# Changing a minibinder against a bacterial TNT domain-containing protein

Our target was a bacterial TNT domain-containing protein.

Target sequence: MKLPVGTLVDRYGYPGGTFVSPVGTPYPMRALPPGSNQKPYTIYKVLKPIDNVAASKIMPWFGEIGLGIQYELPKSVKSYIEAEHLEEVKIGNVKN

Starting minibinder: LLNRYTVQIPLKEPGKTPEEIIEEARAKLEKVAKEYGLSKVVARPDDPDTVEFVLLPEGEDDQ

Folding the sequences together gives this model.
Amino acid sequence: MKLPVGTLVDRYGYPGGTFVSPVGTPYPMRALPPGSNQKPYTIYKVLKPIDNVAASKIMPWFGEIGLGIQYELPKSVKSYIEAEHLEEVKIGNVKN
Amino acid sequence: LLNRYTVQIPLKEPGKTPEEIIEEARAKLEKVAKEYGLSKVVARPDDPDTVEFVLLPEGEDDQ
Repeated sequence: MKLPVGTLVDRYGYPGGTFVSPVGTPYPMRALPPGSNQKPYTIYKVLKPIDNVAASKIMPWFGEIGLGIQYELPKSVKSYIEAEHLEEVKIGNVKN
Repeated sequence: LLNRYTVQIPLKEPGKTPEEIIEEARAKLEKVAKEYGLSKVVARPDDPDTVEFVLLPEGEDDQ
């Protein structure tokens, strides 16, 4: 699939990773490992379309409901920022 | 409906190497995939302290 211009995605983790979710996905629906909410939380905006994105449903795991959407990017978030396909939306202390 | 699933697994567990953690998780996830009607479990990189598994239907190529 393609992520169109203006899409907002987010991530708990570092920009070297390749997995993001629709912005505002409730934390229990992410089924992240315990303690993941202490990683950086960053929102990204799509500035140019990103092609070949794989969409998956998040498996219920760690006692969390899961079932959120997760996008796998062909390249790291950092690569897409450098190519001006993504822009970081800086947020200070983020809600978890 | 999406026909693929992901799960992120932390690579830090006392008394185990990352390789042991990955292979134990893969074995568990192959059983779970079968229950979901999926047949393929692929490990993908993400943050350096985790691995992401993708559960896929038979014959689907990962990206």

All the structures and binding effects here were predicted by computer, not measured in a laboratory.

## T6N

We began with T6N, which ranked higher than the starting design. On the binder's first strand, Thr6 had paired its backbone with target Lys57 and Met59, rested against Ser56 and hydrogen-bonded to Gln70. Asparagine kept all of that and added a hydrogen bond to Ser56. Its amide, both a donor and an acceptor, probably suited this polar spot. This mutant became our reference, the best design so far and the basis for further changes.

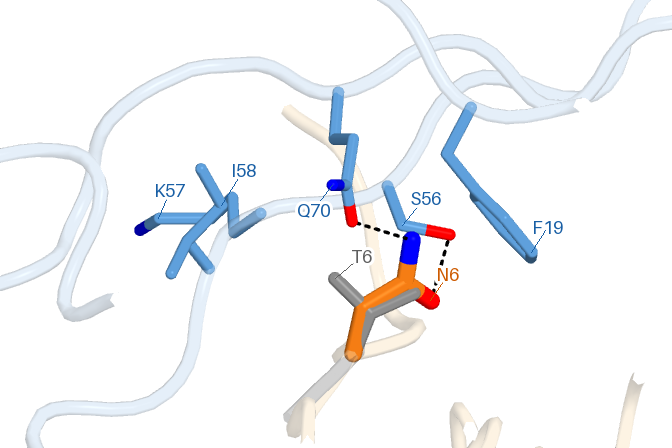
T6N, with the old side chain in gray, the new one in orange, and target residues including Ser56, Lys57 and Gln70 in blue. Only one of the repeated predictions is pictured each time, with dashes for its possible hydrogen bonds; the text goes by what most predictions agree on, which may be fewer bonds.

## Y5N/N6R/I9V

Y5N/N6R/I9V ranked far below the reference. On the binder's first strand, Tyr5 had lain against target Lys57 and Met59, and binder Ile9 against target Trp61. Shrinking both may have cost packing, while arginine may have crowded the polar site at position 6. No reliable complex emerged to test either idea.

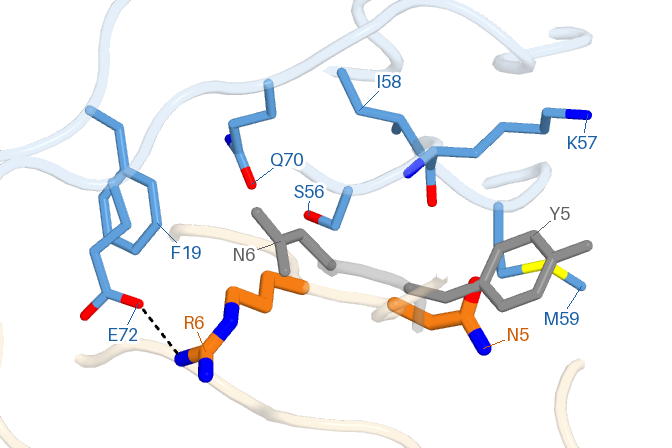
Y5N/N6R near target Ser56, Lys57, Met59 and Gln70.

## E52Q

E52Q was predicted to be tolerated, ranking about level with the reference, and was not kept. On the binder's third strand, glutamine touched target Phe19 and hydrogen-bonded to Gln70 just as glutamate had. The negative charge therefore seemed dispensable.

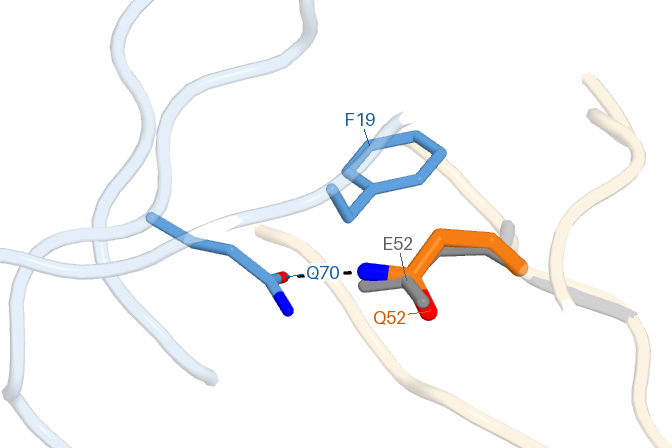
E52Q beside target Phe19 and Gln70.

## L2I/E52R/L55I

With L2I/E52R/L55I, predicted binding was weaker. Binder Ile2 gained contact with target Ile69, and binder Ile55 settled against target Met59. However, the new Arg52 put a positive charge near target Arg11, and binder Arg4 lost its hydrogen bond to target Ser56. Repulsion and lost contacts may have outweighed the extra packing.

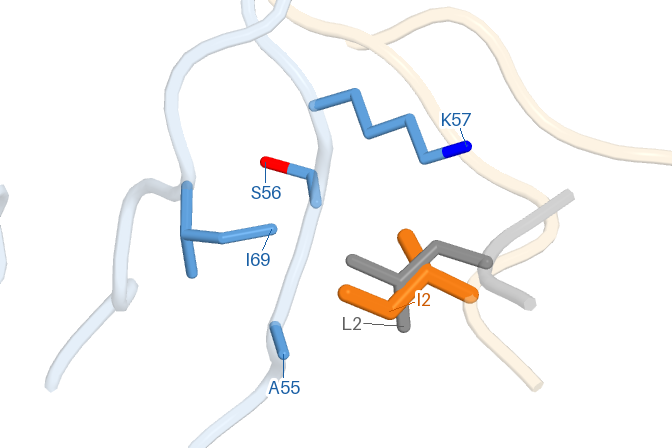
L2I among target Ala55, Ser56, Lys57 and Ile69.

## I9W/P10I/T50Y

I9W/P10I/T50Y was predicted to be severely damaging. In the reference, binder Ile9 met target Trp61, binder Pro10 met target Pro33 and Phe62, and binder Thr50 only grazed target Lys39. Adding large rings and removing a rigid proline could have spoiled that fit, but the mutant's placement was too uncertain to tell.

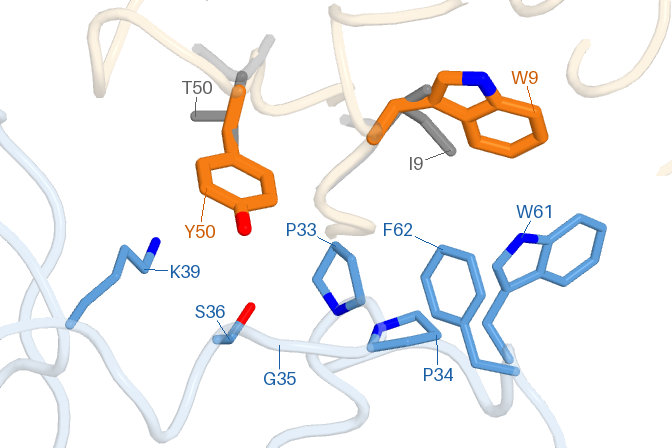
I9W/T50Y with target Pro33, Lys39, Trp61 and Phe62.

## L2V/R44F/L55Q

Next came L2V/R44F/L55Q, which ranked much lower and had no dependable binding geometry. Arg44, on the binder's second strand, had touched target Phe19 and formed a salt bridge with Glu72. Phenylalanine could not supply that charge, although the smaller Val2 and polar Gln55 in the binder may also have contributed.

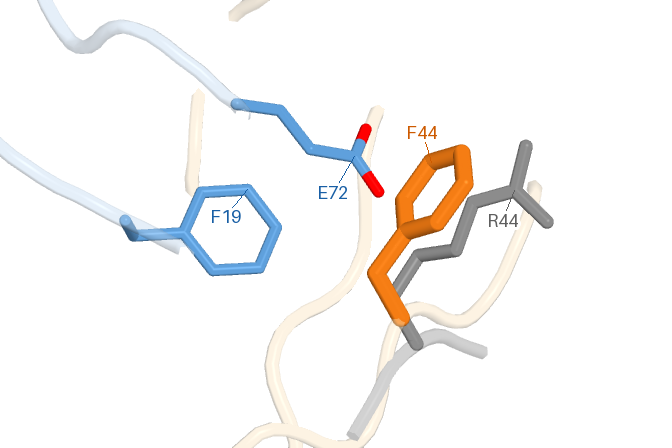
R44F laid onto the reference pose, beside target Phe19 and Glu72.

## L2E/Y36F/L55N

The predicted effect of L2E/Y36F/L55N was strongly negative. Binder Leu2 had covered target Ala55, Ser56 and Lys57, while binder Tyr36 and, marginally, Leu55 touched target Met59. Trading leucines for charged or polar residues may have harmed packing or the binder's own fold. Without a trustworthy complex, the cause stayed open.

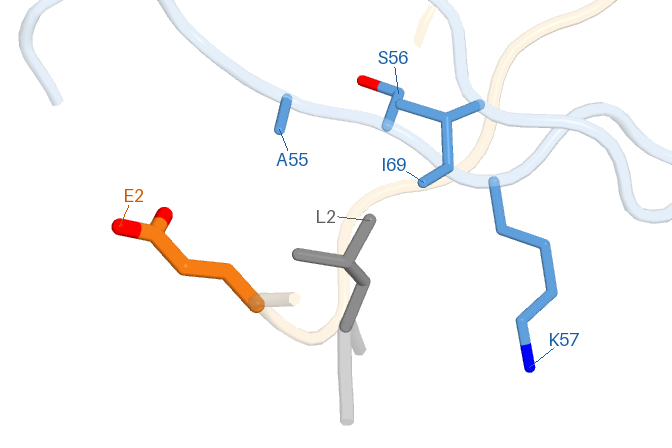
L2E near target Ala55, Ser56, Lys57 and Ile69.

## P45E/D46E/E52V

P45E/D46E/E52V ranked lower than the reference. Binder position 45 lost its backbone hydrogen bond to target Thr18. The longer acid at 46 kept the salt bridge to target Arg11 but lost its bond to the Phe19 backbone, and valine at 52 could not hydrogen-bond to target Gln70. Preserving the charge pair was apparently not enough when the surrounding bonds went.

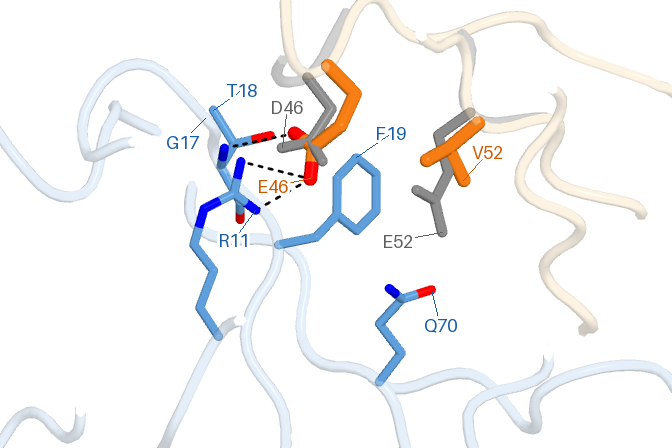
D46E/E52V with target Arg11, Thr18, Phe19 and Gln70.

## Q8E/K28D/D49E

For Q8E/K28D/D49E, predicted binding weakened. Binder Glu8 gained a salt bridge to target Lys39, but position 49 gave up its own, so the bridge merely moved. On the binder's helix, Asp28 lacked the contact that the longer lysine had made with target Trp61. Hydrogen bonds to target Thr18 and Phe19 also disappeared, and together these losses plausibly explained the drop.

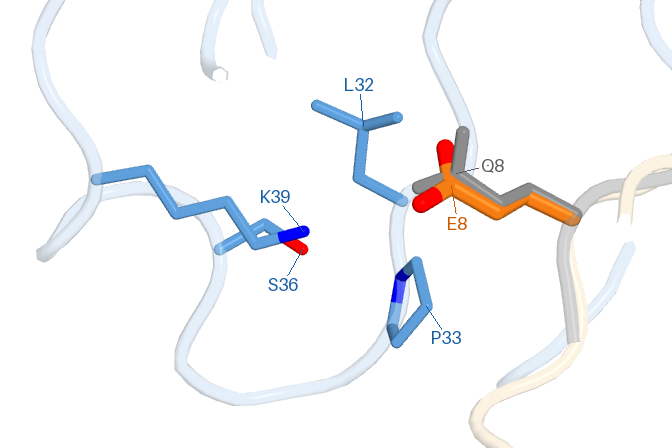
Q8E near target Leu32, Pro33 and Lys39.

## N6H

The single change N6H was predicted to be highly damaging. Histidine preserved the backbone pairing and leaned against target Phe19 and Gln70, but the hydrogen bonds to Ser56 and Gln70 vanished. Binder Arg4 also lost its bond to target Ser56. This site seemed to need a compact side chain with well-placed polar atoms, which the ring did not provide.

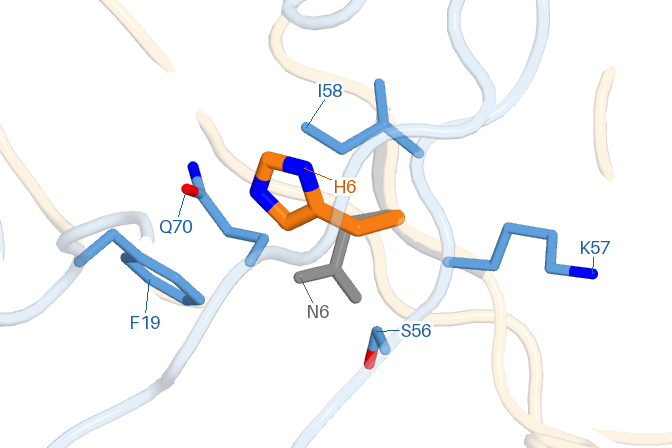
N6H among target Phe19, Ser56 and Gln70.

## P10Q/V32W/T50E

P10Q/V32W/T50E ranked far lower, despite a new salt bridge from binder Glu50 to target Lys39. Binder position 10 lost target Phe62. On the helix, the bulky Trp32 touched target Met59 and Pro60 but no longer Trp61, and binder Tyr36 lost target Met59. Disturbed hydrophobic packing probably cost more than the charge pair returned.

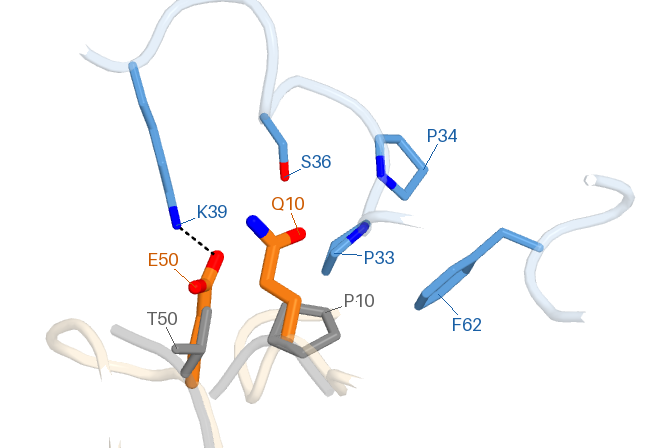
P10Q/T50E with target Pro33, Lys39 and Phe62.

## D47L

D47L had a negative predicted effect. Asp47, on the binder's second strand, had formed salt bridges with target Arg11 and Lys39 and a hydrogen bond to the Tyr14 backbone. Leucine gave these up. It gained a backbone bond to target Gly17, and binder Pro48 reached target Tyr14, but that was apparently too little compensation.

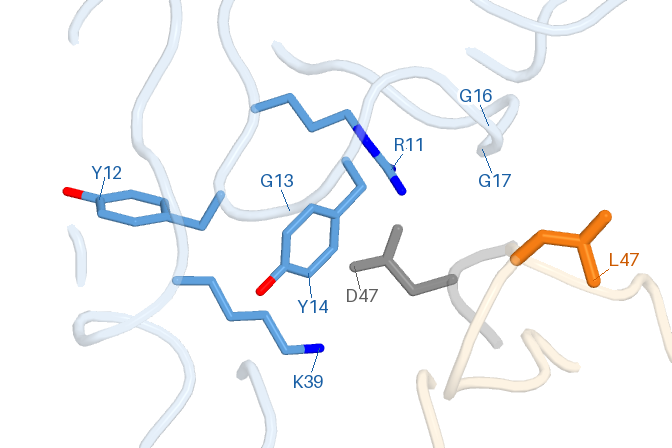
D47L near target Arg11, Tyr14, Gly17 and Lys39.

## Q8A/L29I/D47L

With Q8A/L29I/D47L, predicted binding was stronger, and this mutant became the reference, with Asn6 still in place. Binder Leu47 made the same trade we just saw. Binder Ala8 still touched target Pro33, and Ile29 on the helix still touched target Trp61. Since D47L alone had ranked lower, one or both of its companions presumably turned the result around, though the contacts did not reveal how.

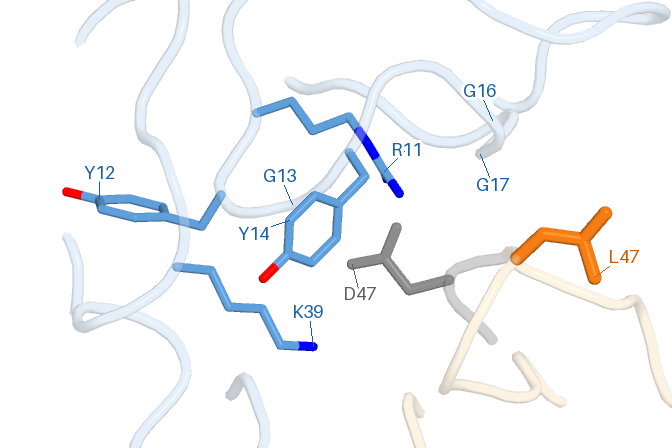
D47L within Q8A/L29I/D47L, with target Arg11, Tyr14, Gly17 and Lys39.

## N6R/V32L/E52D

N6R/V32L/E52D ranked far below the new reference and could not be placed reliably on the target. Binder Asn6 and Glu52 had both hydrogen-bonded to target Gln70, so lengthening one and shortening the other may have broken that arrangement. Leucine at 32 might also have fitted less well against target Met59 and Trp61.

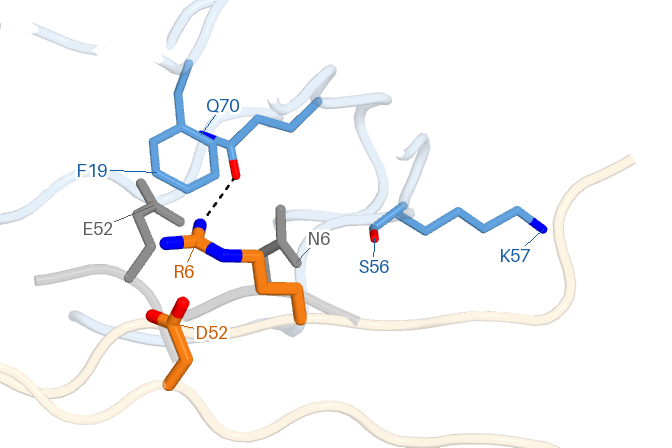
N6R/E52D near target Phe19, Ser56 and Gln70.

## N6T/I29L/E52M

N6T/I29L/E52M, which restored two starting residues, gave weaker predicted binding. Binder Leu29 still met target Trp61. Binder Thr6 and Met52 both touched target Gln70 without hydrogen-bonding to it, and the bond from position 6 to target Ser56 was gone. Packing seemed a poor substitute for these polar contacts, though no single change was isolated.

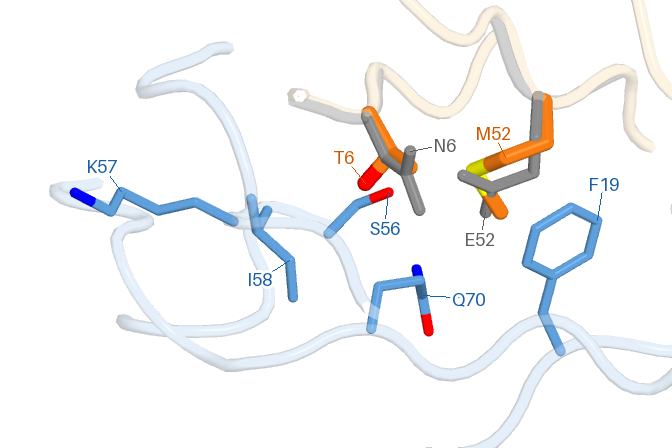
N6T/E52M beside target Phe19, Ser56 and Gln70.

## L1Q/R44K/E52Q

The predicted effect of L1Q/R44K/E52Q was positive, and all three changes entered the reference. Binder position 1 had no lasting target contact before or after. Binder Lys44 preserved arginine's contacts with target Phe19 and Glu72, salt bridge included, while binder Gln52 stayed on Phe19 but lost the bond to target Gln70. The binder's backbone gained a hydrogen bond to target Arg11 and lost one to Thr18. These exchanges offered no clear explanation for the gain.

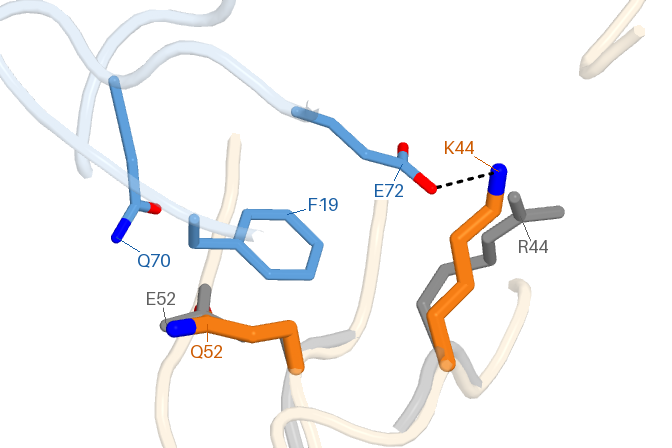
R44K/E52Q with target Phe19, Gln70 and Glu72.

## Y5R/D46Y/L47K

Y5R/D46Y/L47K was predicted to be very damaging and yielded no credible complex. It removed the salt bridge from binder Asp46 to target Arg11. It also introduced positive charges at position 5, beside target Lys57, and at 47, beside Arg11, making repulsion a plausible contributor.

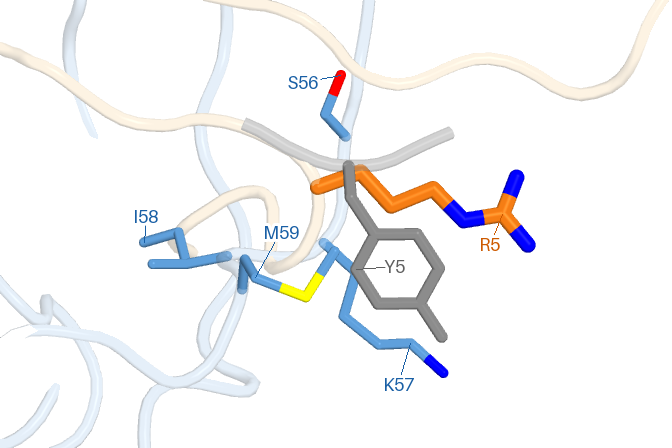
Y5R laid onto the reference pose, near target Lys57 and Met59.

## P10Y/I29Y/D46M

P10Y/I29Y/D46M ranked much lower than the reference. Tyrosines may have been too large where binder Pro10 met target Pro33 and binder Ile29 met target Trp61. Methionine could not reproduce aspartate's polar bonds to target Arg11 and Thr18. The binding geometry was unresolved, so these remained inferences.

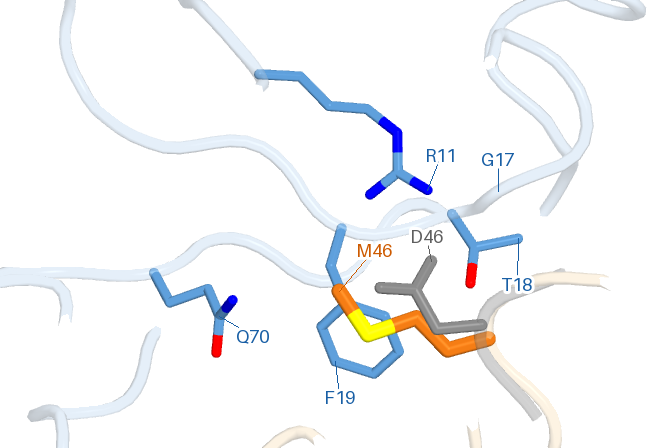
D46M laid onto the reference pose, near target Arg11, Thr18 and Phe19.

## L1Q/T6N/Q8A/L29I/R44K/D47L/E52Q

The best design overall carried L1Q/T6N/Q8A/L29I/R44K/D47L/E52Q. It ranked far higher than the start, with a confidently predicted interface.

Final sequence: QLNRYNVAIPLKEPGKTPEEIIEEARAKIEKVAKEYGLSKVVAKPDLPDTVQFVLLPEGEDDQ

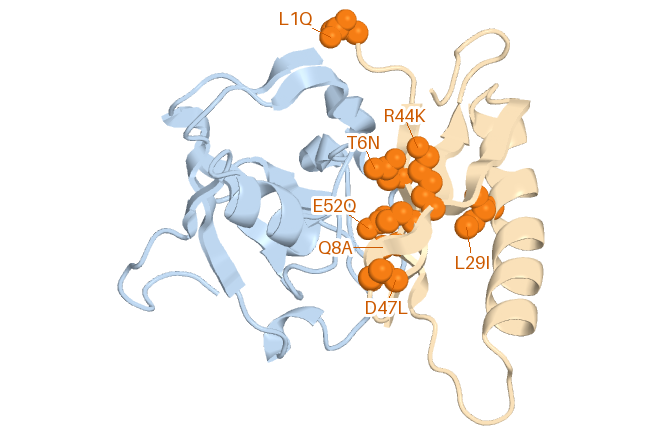
The whole final complex, with the target in pale blue, the binder in pale orange and side chains that differ from the start as orange spheres.

So what did this target want? The predictions favored a first strand whose positions 4 and 6 paired with the backbone of target Lys57 and Met59, with asparagine at 6 bonding to target Ser56 and Gln70. Around target Met59 and Trp61, they favored moderately sized hydrophobic side chains at binder positions 7, 9, 29 and 32, flanked by Tyr5 and Tyr36.

They also favored matched charges: a positive residue at binder position 44 for target Glu72, and aspartates at 46 and 49 for target Arg11 and Lys39. Position 52 accepted glutamate or glutamine against target Phe19, while leucine at 47 ranked well only once Ala8 and Ile29 accompanied it in the binder.

The clearest thing to avoid was a large side chain at position 6. Bulky rings at 9, 10, 29 or 32, replacement of binder Asp46, and positive charges near target Arg11 also went with weaker predicted binding, though each was seen only alongside other changes.